# Fitting a minibinder to cobinamide adenosyltransferase

The starting design is a helical minibinder of 78 residues that rests mainly its first two helices against a cobinamide adenosyltransferase from Synergistaceae. Every structure and binding outcome here is computed, not measured.

Target sequence: MDGEEGRVQIYTGCGKGKSTAAFGLAMRCAGNGGRVFVIQFQKARECGEHRSAEKLGVSVTRCAGGRGSSPCARRCPLLSAAFDIFERQSADLLILDEIMAAIRHGCVSLSDALALLSARPRGAELVMTGRGAPEALIERADLVTEMKKIKHYYDEGIPARRGVEF

Starting binder sequence: MSPRERLAEKLYRYAEEFDDADLWFIVSRAEAEGLESDEAFGDRVLRLYREVFGITDDEDNPDAPALRALRRRIEALR

Here is the predicted structure of the unmutated complex.
């Protein structure tokens, strides 16, 4: 980990598994002594992965988003936190969970996301998740995985289940 | 709480339970429009959902089943 160049990864697509894969990587990295930060751009509800992250020393910062509100008048505080993490070189792994939705709905500009990638220290791994990743971000990534939805019980009205969805 | 407000609360909860950030933002956008009835509000959520994901017909679009499920959920919640 030390001395190795970090990479940019994107987990995108319409299928389930994007955030789960990112948290799986967080667990692996933390288990090897890495400093892991997770920023969740829309996550009002505390879930099992948050409690597990606390036990592993993985920092999780999340935003519930505003209800019926305009986007923030200034740069999103979560994006500012990501810039601070990179400036201080405090992370071996930074995960930006659901940043693609934040971009799609105007909470984060594409240009600011691209600026963040340019600010990434050589040794920091970056993972971005979310459906519909913009081509400009895909072009900057070293790995892009598409989670394709083939079949899902959500489409058939099965409710969310504790320990599986949350 | 009005029927519109009640439907909005149920849809926010639904979005949170499934970690559906896009649905959450869509419900928020529809709420900001100040629509009078739960029927108008539900219809707006469905229309925004279709627009955000580019659903022009129901075939071969990976989100068409989710849109149909959302429509059924809205009808059940009203």
């Amino acid at each position: 980990m030390d001395g190795e160049e970090g990479r940019v990864q994107i987990y995108t697509g319409c299928g389930k598994g994007k955030s789960t894969a990112a948290f799986g990587l967080a667990m692996r990295c933390a288990g090897n002594g890495g400093r892991v930060f997770v920023i969740q751009f829309q996550k009002a509800r505390e879930c099992g992965e948050h409690r597990s992250a606390e036990k592993l020393g993985v920092s999780v910062t999340r935003c519930a988003g505003g209800r019926g509100s305009s986007p923030c008048a200034r740069r999103c505080p979560l994006l500012s936190a990501a810039f601070d993490i990179f400036e201080r070189q405090s992370a071996d792994l930074l995960i930006l969970d659901e940043i693609m939705a934040a971009i799609r709905h105007g909470c984060v500009s594409l240009s600011d996301a691209l600026a963040l990638l340019s600010a990434r220290p050589r040794g920091a791994e970056l993972v971005m998740t979310g459906r519909g990743a913009p081509e400009a971000l895909i072009e900057r990534a070293d790995l892009v995985t598409e989670m394709k939805k083939i079949k899902h019980y959500y489409d058939e009205g099965i409710p969310a289940r504790r320990g599986v969805e949350f | 709480m009005s029927p519109r407000e009640r439907l909005a609360e149920k849809l926010y909860r639904y979005a949170e339970e499934f970690d559906d950030a896009d649905l959450w933002f869509i419900v928020s956008r529809a709420e900001a429009e100040g629509l009078e009835s739960d029927e108008a509000f539900g219809d707006r959520v469905l229309r925004l959902y279709r627009e955000v994901f580019g659903i022009t017909d129901d075939e071969d679009n990976p989100d068409a089943p989710a849109l149909r499920a959302l429509r059924r959920r809205i009808e059940a919640l009203r």

On binder helix 1, Glu9 and Tyr12 meet target Arg67, while Tyr14 and Phe18 lie against target Tyr154. On helix 2, Trp24 and Phe25 cover target Gln42, and Asp22 reaches target Arg104 and His105. Farther along, Phe53 and Asp63 contact target Arg131.

Each mutant is built on the best design so far, called the reference, and compared with it. Residues belong to the binder unless marked as the target's.

## Mutant 1

Q: Does Val52→Thr + Pro62→Val strengthen, weaken or preserve binding?

A: Preserves it, by this prediction, so the reference stays. Val52 on helix 3 rests against target His105, whereas the similarly sized but more polar threonine only grazes target Arg104 and His105. Loop position 62 hardly reaches target Lys149 with either side chain.

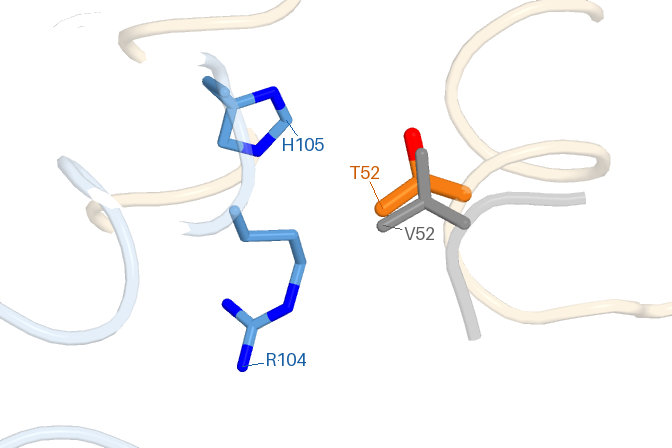
Val52→Thr beside target Arg104 and His105, with the old side chain gray, the new one orange and target residues blue. Only one of the repeated predictions is pictured each time, with dashes for its possible hydrogen bonds; only those that persist from model to model count as bonds in the text.

## Mutant 2

Q: Is Tyr14→Trp + Phe18→Ser + Asp22→Asn a stronger or weaker binder than the reference?

A: Far weaker, as predicted, with no reliable placement on the target. The mutations remove the tyrosine that hydrogen-bonds to target Tyr154, the phenyl ring packed beside it, and the charge that pairs with target Arg104. Any of these losses could contribute.

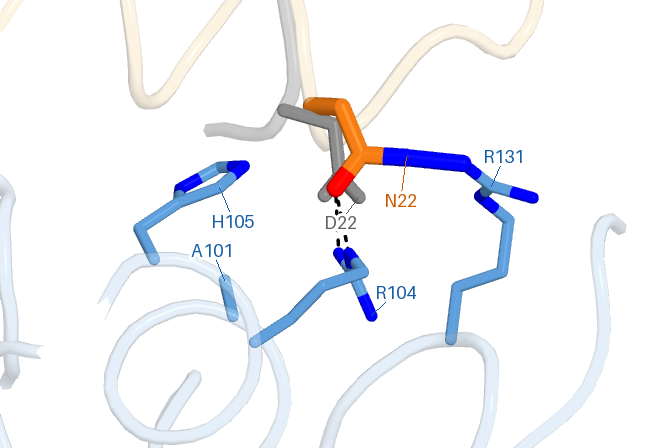
Asp22→Asn with target Ala101, Arg104, His105 and Arg131.

## Mutant 3

Q: What is the verdict on Phe18→Gln + Ala21→His + Trp24→Gly?

A: Favourable; predicted binding goes up, and this becomes the reference. Gln18 only brushes target Tyr154, and Gly24 gives up tryptophan's packing against target Gln42 and Arg67. His21 sits against target Glu98, as alanine did.

The binder shifts: Ser28 moves its hydrogen bond from the backbone of target Gly68 to that of target Gly65, and Glu31 bonds to target Gly68 instead. Shedding bulky rings may let helix 2 settle better along this loop, though no single mutation can take the credit.

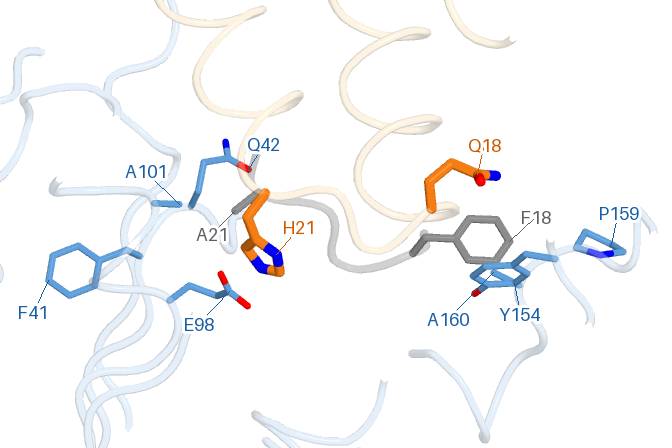
Ala21→His and Phe18→Gln with target Gln42, Glu98 and Tyr154.

## Mutant 4

Q: Would Glu31→Lys + Asp63→Lys bind more weakly than the reference, or more strongly?

A: Far more weakly, the prediction says, and no convincing bound arrangement emerges. In the reference, Glu31 hydrogen-bonds to the backbone of target Gly68, and Asp63 forms a salt bridge with target Arg131. Reversing both charges probably sets lysines against the positive target Arg67 and Arg131.

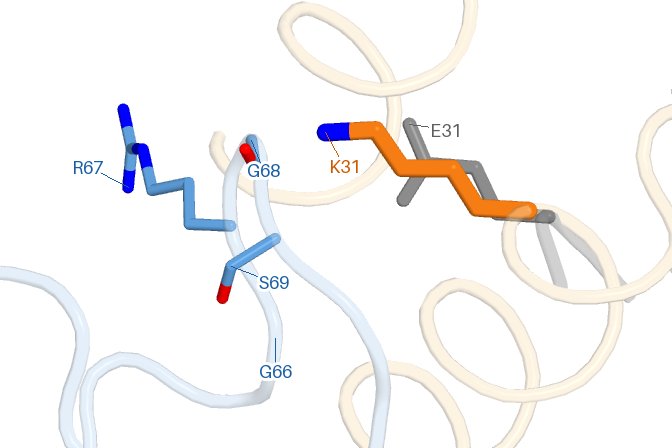
Glu31→Lys beside target Gly66, Arg67, Gly68 and Ser69.

## Mutant 5

Q: Would Glu16→Asp + Glu17→Asp hurt how the binder sticks?

A: Yes, it is predicted to hurt. Both helix 1 acids become one carbon shorter, and the salt bridge to target Arg45 passes from position 16 to 17. On helix 2, Asp22 loses its packing against target His105 and Ser28 its bond to target Gly65, suggesting that reach matters as well as charge.

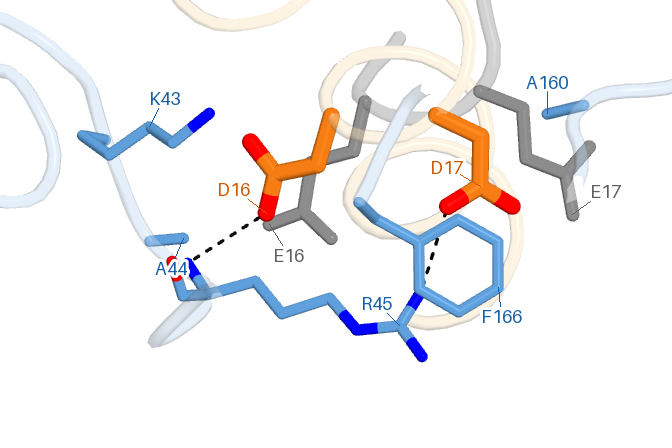
Glu16→Asp and Glu17→Asp near target Lys43, Ala44 and Arg45.

## Mutant 6

Q: Does Glu17→Pro + Arg29→Lys + Asp63→Pro strengthen, weaken or preserve binding?

A: Weakens it greatly, by the computed estimate, leaving the binder's position uncertain. Proline lacks the backbone hydrogen that helices rely on, so it may distort helix 1. The mutant also removes the acid paired with target Arg131 and replaces the arginine that hydrogen-bonds to target His105.

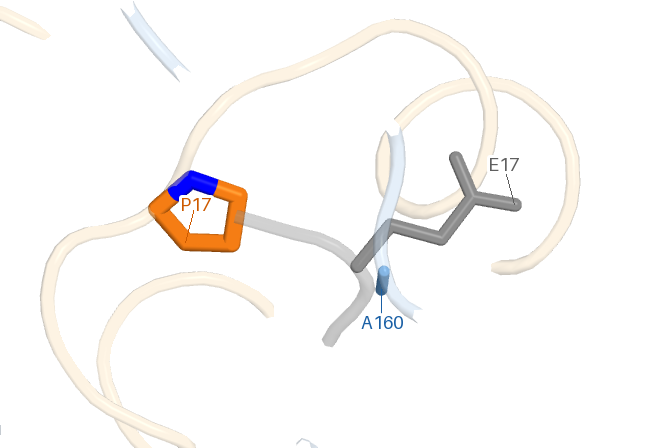
Glu17→Pro near target Ala160, with the mutant laid onto the reference's pose.

## Mutant 7

Q: Is Glu16→Gln + His21→Ala + Ser28→Ile a stronger or weaker binder than the reference?

A: Stronger, as modelled, and all three mutations carry forward. Gln16 trades a salt bridge with target Arg45 for hydrogen bonds to target Gln42 and the backbone of target Ala44. The restored Ala21 fits against target Gln42 and Glu98, while Ile28 replaces serine's hydrogen bonds with packing against target Gly65 and Arg67.

Tyr12 also gains a hydrogen bond to target Gln42 and packing against target Gln42 and Ala44. The benefit plausibly comes from several side chains closing around the same target loop.

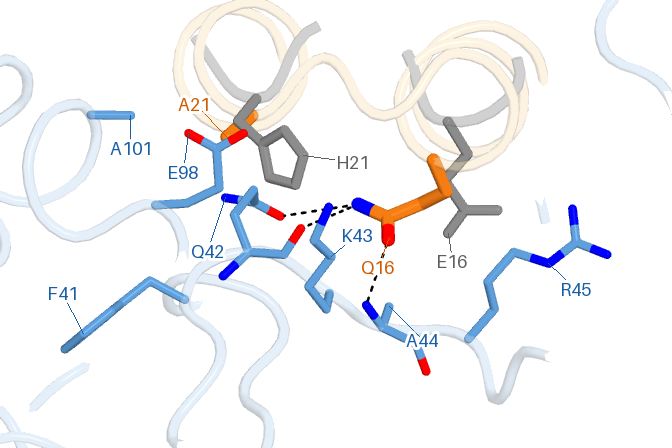
His21→Ala and Glu16→Gln with target Gln42, Ala44, Arg45 and Glu98.

## Mutant 8

Q: What is the verdict on Tyr12→Phe + Gln18→Arg?

A: Neutral; predicted binding is flat, and the reference stands. Phe12 loses the hydrogen bonds to target Gln42 and Ala64, but its ring still lies against target Gln42, Ala44 and Arg67. Arg18 contacts target Tyr154, as glutamine did. At position 12, the ring seems to matter more than the hydroxyl.

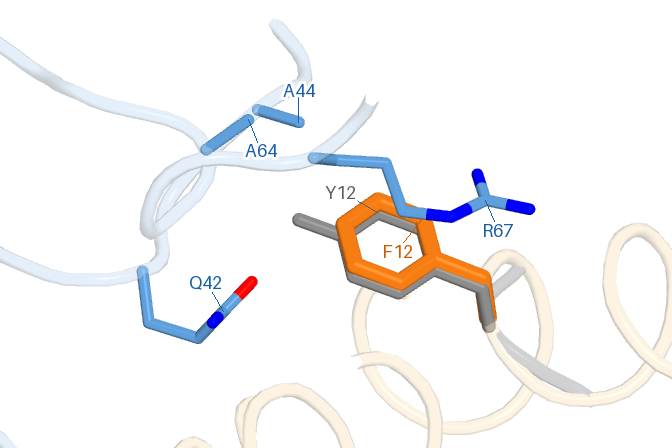
Tyr12→Phe among target Gln42, Ala44, Ala64 and Arg67.

## Mutant 9

Q: Would Gln16→Asp + Gln18→Trp + Phe53→Glu bind more weakly or more strongly?

A: More weakly, according to the prediction. Trp18 spreads over the patch around target Tyr154 and Pro159, but Asp16 lacks glutamine's bond to target Gln42. Glu53 pairs with target Arg131 while Asp63 loses that pairing, and Asp19 ends up near the like charge of target Glu49. The extra packing apparently cannot cover these costs.

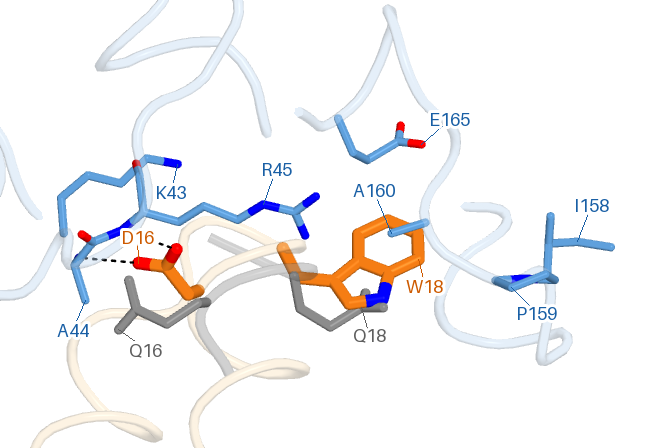
Gln18→Trp and Gln16→Asp with target Ala44, Arg45, Pro159 and Ala160.

## Mutant 10

Q: Would Asp38→Ala + Val52→Thr hurt the binder's grip?

A: No, it is predicted to help, and this becomes the reference. Both sites are on helix 3. Position 38 has no lasting contact with the target before or after, and Thr52 stays against target Arg104 while leaving target His105. The contacts do not explain the gain. Val52→Thr also appears in the neutral mutant 1, but the background differs, so neither mutation is isolated.

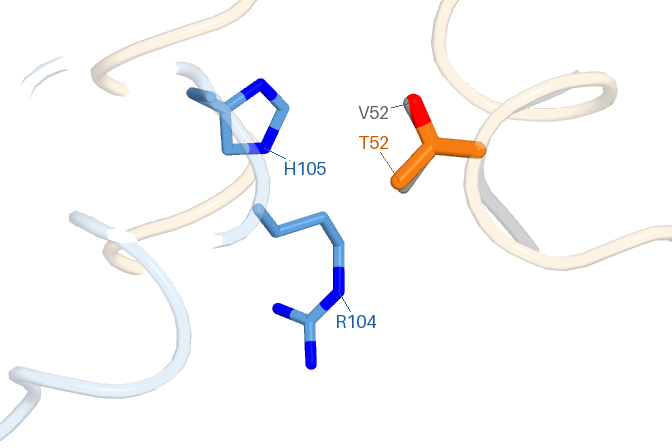
Val52→Thr next to target Arg104 and His105.

## Mutant 11

Q: Does Ala21→Leu + Ile26→Phe + Glu31→Asp strengthen, weaken or preserve binding?

A: Weakens it sharply, by this prediction. All three helix 2 positions keep their partners, and Leu21 adds target Ala101. However, the binder shifts and Tyr12 loses its hold on target Gln42 and Ala44. The larger side chains may act as wedges, keeping local contacts while lifting helix 1 away.

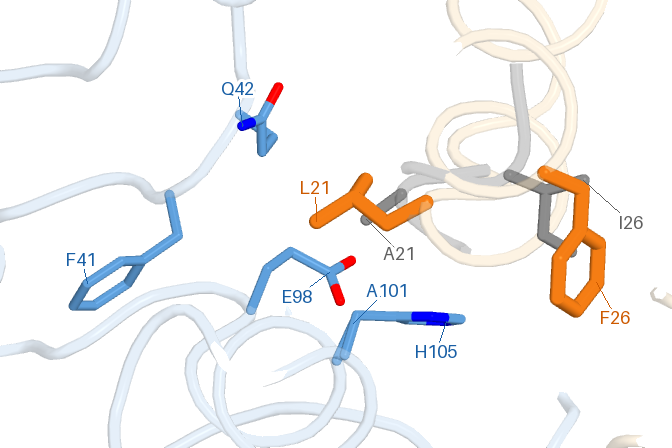
Ala21→Leu and Ile26→Phe with target Gln42, Glu98, Ala101 and His105.

## Mutant 12

Q: Is Gly24→Ser + Glu31→Gln + Ala66→Lys a stronger or weaker binder than the reference?

A: Neither; it is predicted to be about on par and is not kept. Ser24 settles against target Gln42, while Gln31 and Lys66 find no steady partner. The binder shifts, and the salt bridges from positions 9 and 31 to target Arg67 disappear. New bonds to the backbone, from Tyr12 to target Gly65 and Gln16 to target Gln42, may compensate.

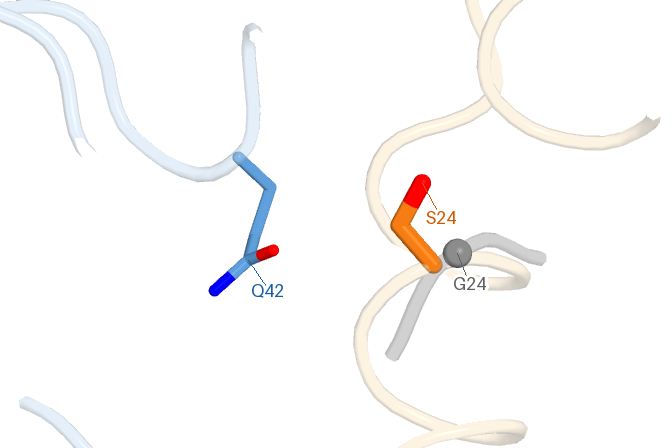
Gly24→Ser beside target Gln42.

## Mutant 13

Q: What is the verdict on Asp22→Glu + Phe25→Tyr + Pro65→Glu?

A: Unfavourable; computed binding goes down. Glu22 keeps the polar links to target Arg104 and His105. Tyr25 occupies phenylalanine's site but loses target Gly65, and on helix 4, Glu65 gives up proline's contact with target Asp155. An awkward hydroxyl or repulsion between those two acids could be responsible.

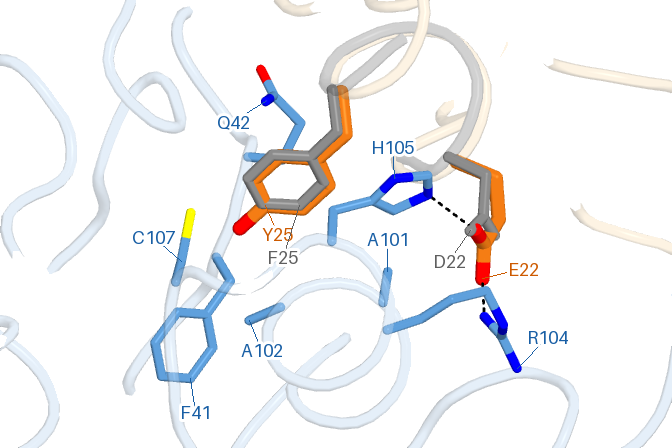
Phe25→Tyr and Asp22→Glu with target Gln42, Ala101, Arg104 and His105.

## Mutant 14

Q: Would Glu17→Gln + Asp22→Leu + Glu31→Gln bind more weakly or more strongly?

A: Much more weakly, as modelled, with no dependable pose. Three acids vanish, including the partners of target Arg104 and Arg67. Glu17 makes little contact and Glu31→Gln is tolerated in mutant 12, so suspicion falls on Leu22, whose side chain can form neither salt bridge nor hydrogen bond.

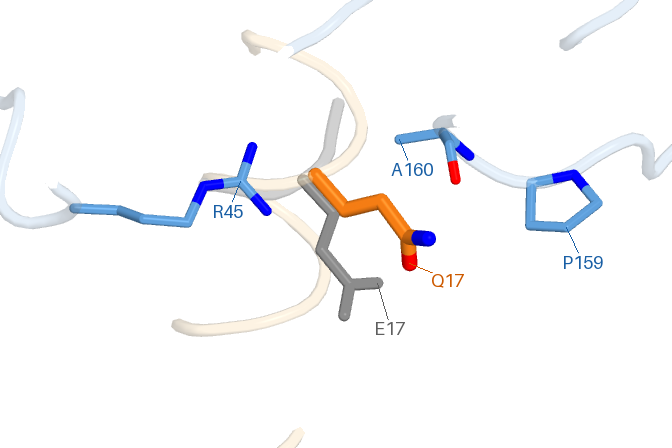
Glu17→Gln near target Arg45, Pro159 and Ala160, with the mutant laid onto the reference's pose.

## Mutant 15

Q: Would Tyr12→Trp + Gln16→Thr + Phe25→Glu hurt how the binder sticks?

A: Yes, it is predicted to hurt badly, and the binder cannot be placed with confidence. Phe25 fills a site lined by target Ala101, Ala102, His105 and Cys107, where burying a charge is probably costly. A larger ring at 12 and a shorter side chain at 16 may also disrupt the bonds to target Gln42.

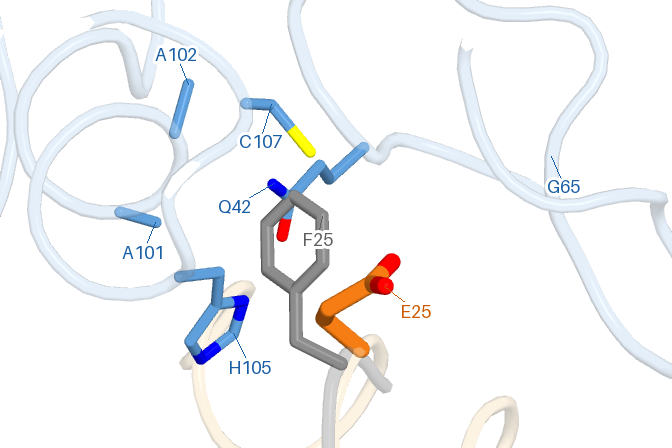
Phe25→Glu among target Gln42, Gly65, Ala101, Ala102, His105 and Cys107.

## Mutant 16

Q: Does Tyr12→Gln + Ile28→Tyr + Asp63→Glu strengthen, weaken or preserve binding?

A: Weakens it greatly, by the computed estimate. Glu63 still pairs with target Arg131, but Gln12 only skims target Gln42, against which the bulky Tyr28 now presses. Gln16 loses its bond to that residue, Glu9 parts from target Arg67, and Arg13 approaches the positive target Arg45. The fit of helix 1 appears to unravel.

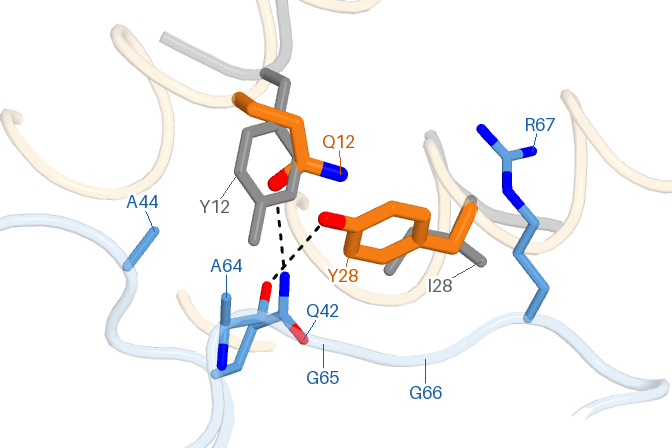
Ile28→Tyr and Tyr12→Gln with target Gln42, Ala44, Gly65 and Arg67.

## Mutant 17

Q: Is Ala8→Lys + Glu9→Phe + Phe25→His a stronger or weaker binder than the reference?

A: Weaker, as predicted. Neither Lys8 nor Phe9 holds a contact, so a salt bridge to target Arg67 goes unreplaced, and Tyr12 loses its packing. His25 keeps most of phenylalanine's neighbours but not target Gly65, and its smaller, more polar ring may suit the site less well.

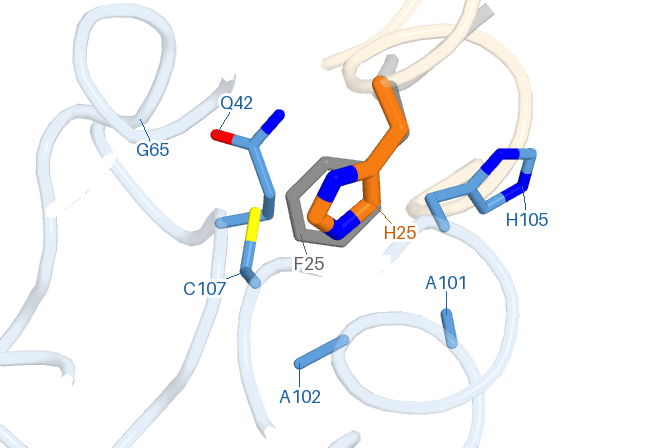
Phe25→His among target Gln42, Gly65, Ala101, Ala102, His105 and Cys107.

## Mutant 18

Q: What is the verdict on Gln18→Glu + Gly24→Trp?

A: Unfavourable; predicted binding falls steeply. Glu18 leaves target Tyr154 for the backbone of target Ala160, and Trp24 returns to target Gln42. The binder shifts, pulling Tyr12 off target Gln42 and Ala44 and bringing Asp19 close to the negative target Glu98. Together with mutant 3, this suggests that a large ring at 24 obstructs the better fit.

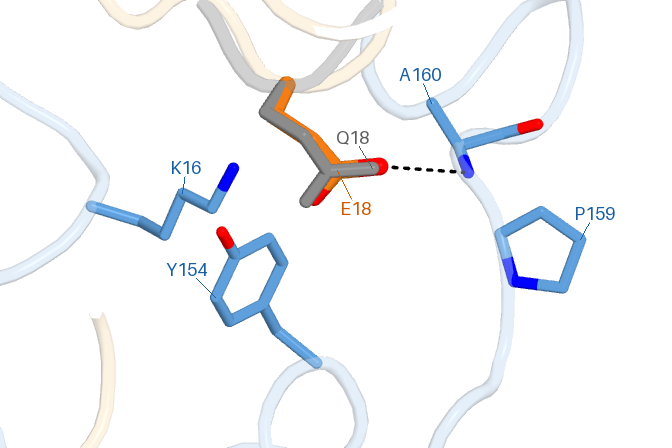
Gln18→Glu with target Lys16, Tyr154, Pro159 and Ala160.

## The best design

Mutant 10 is the best overall, with a confidently modelled interface and predicted binding far better than the start's. It carries Glu16→Gln + Phe18→Gln + Trp24→Gly + Ser28→Ile + Asp38→Ala + Val52→Thr, with position 21 back at its original alanine.

Final binder sequence: MSPRERLAEKLYRYAQEQDDADLGFIVIRAEAEGLESAEAFGDRVLRLYRETFGITDDEDNPDAPALRALRRRIEALR

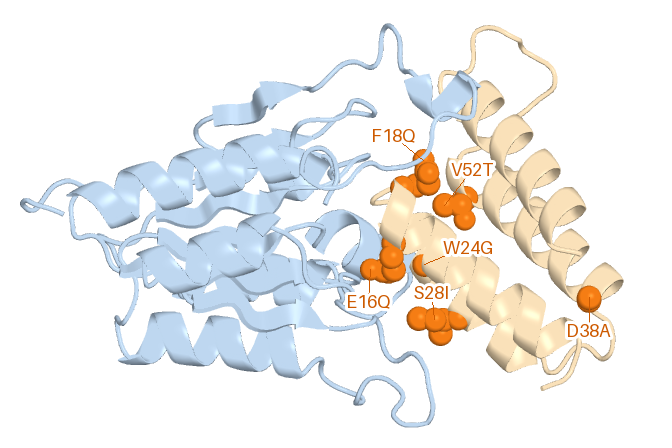
The final complex, with the target pale blue, the binder pale orange and side chains that differ from the start as orange spheres.

## What this target wants

The predictions favour a close fit around target Gln42, built from tyrosine or phenylalanine at binder position 12, a hydrogen-bonding glutamine at 16, alanine at 21 and a tiny residue such as glycine or serine at 24. Beside these, they favour phenylalanine at 25 against target Ala101, Ala102, His105 and Cys107, and isoleucine at 28 along target Gly65 and Arg67. Glutamine or arginine at 18 appears sufficient for target Tyr154.

Around that centre, they favour acids facing the target's positive residues: Asp22 for target Arg104, Asp63 for target Arg131, and Glu9 and Glu31 for target Arg67, although those last bridges seem replaceable. Asp19 also pairs with target Lys43 but is never varied.

Because the mutations come in groups, the warnings are inferences. The predictions argue against leucine at 21, tryptophan at 24, polar replacements for Phe25, losing the ring at 12, removing the charge at 22 or 63, and adding prolines to helices. A larger side chain that gains contacts of its own appears to be a poor trade if it pulls Tyr12 off target Gln42.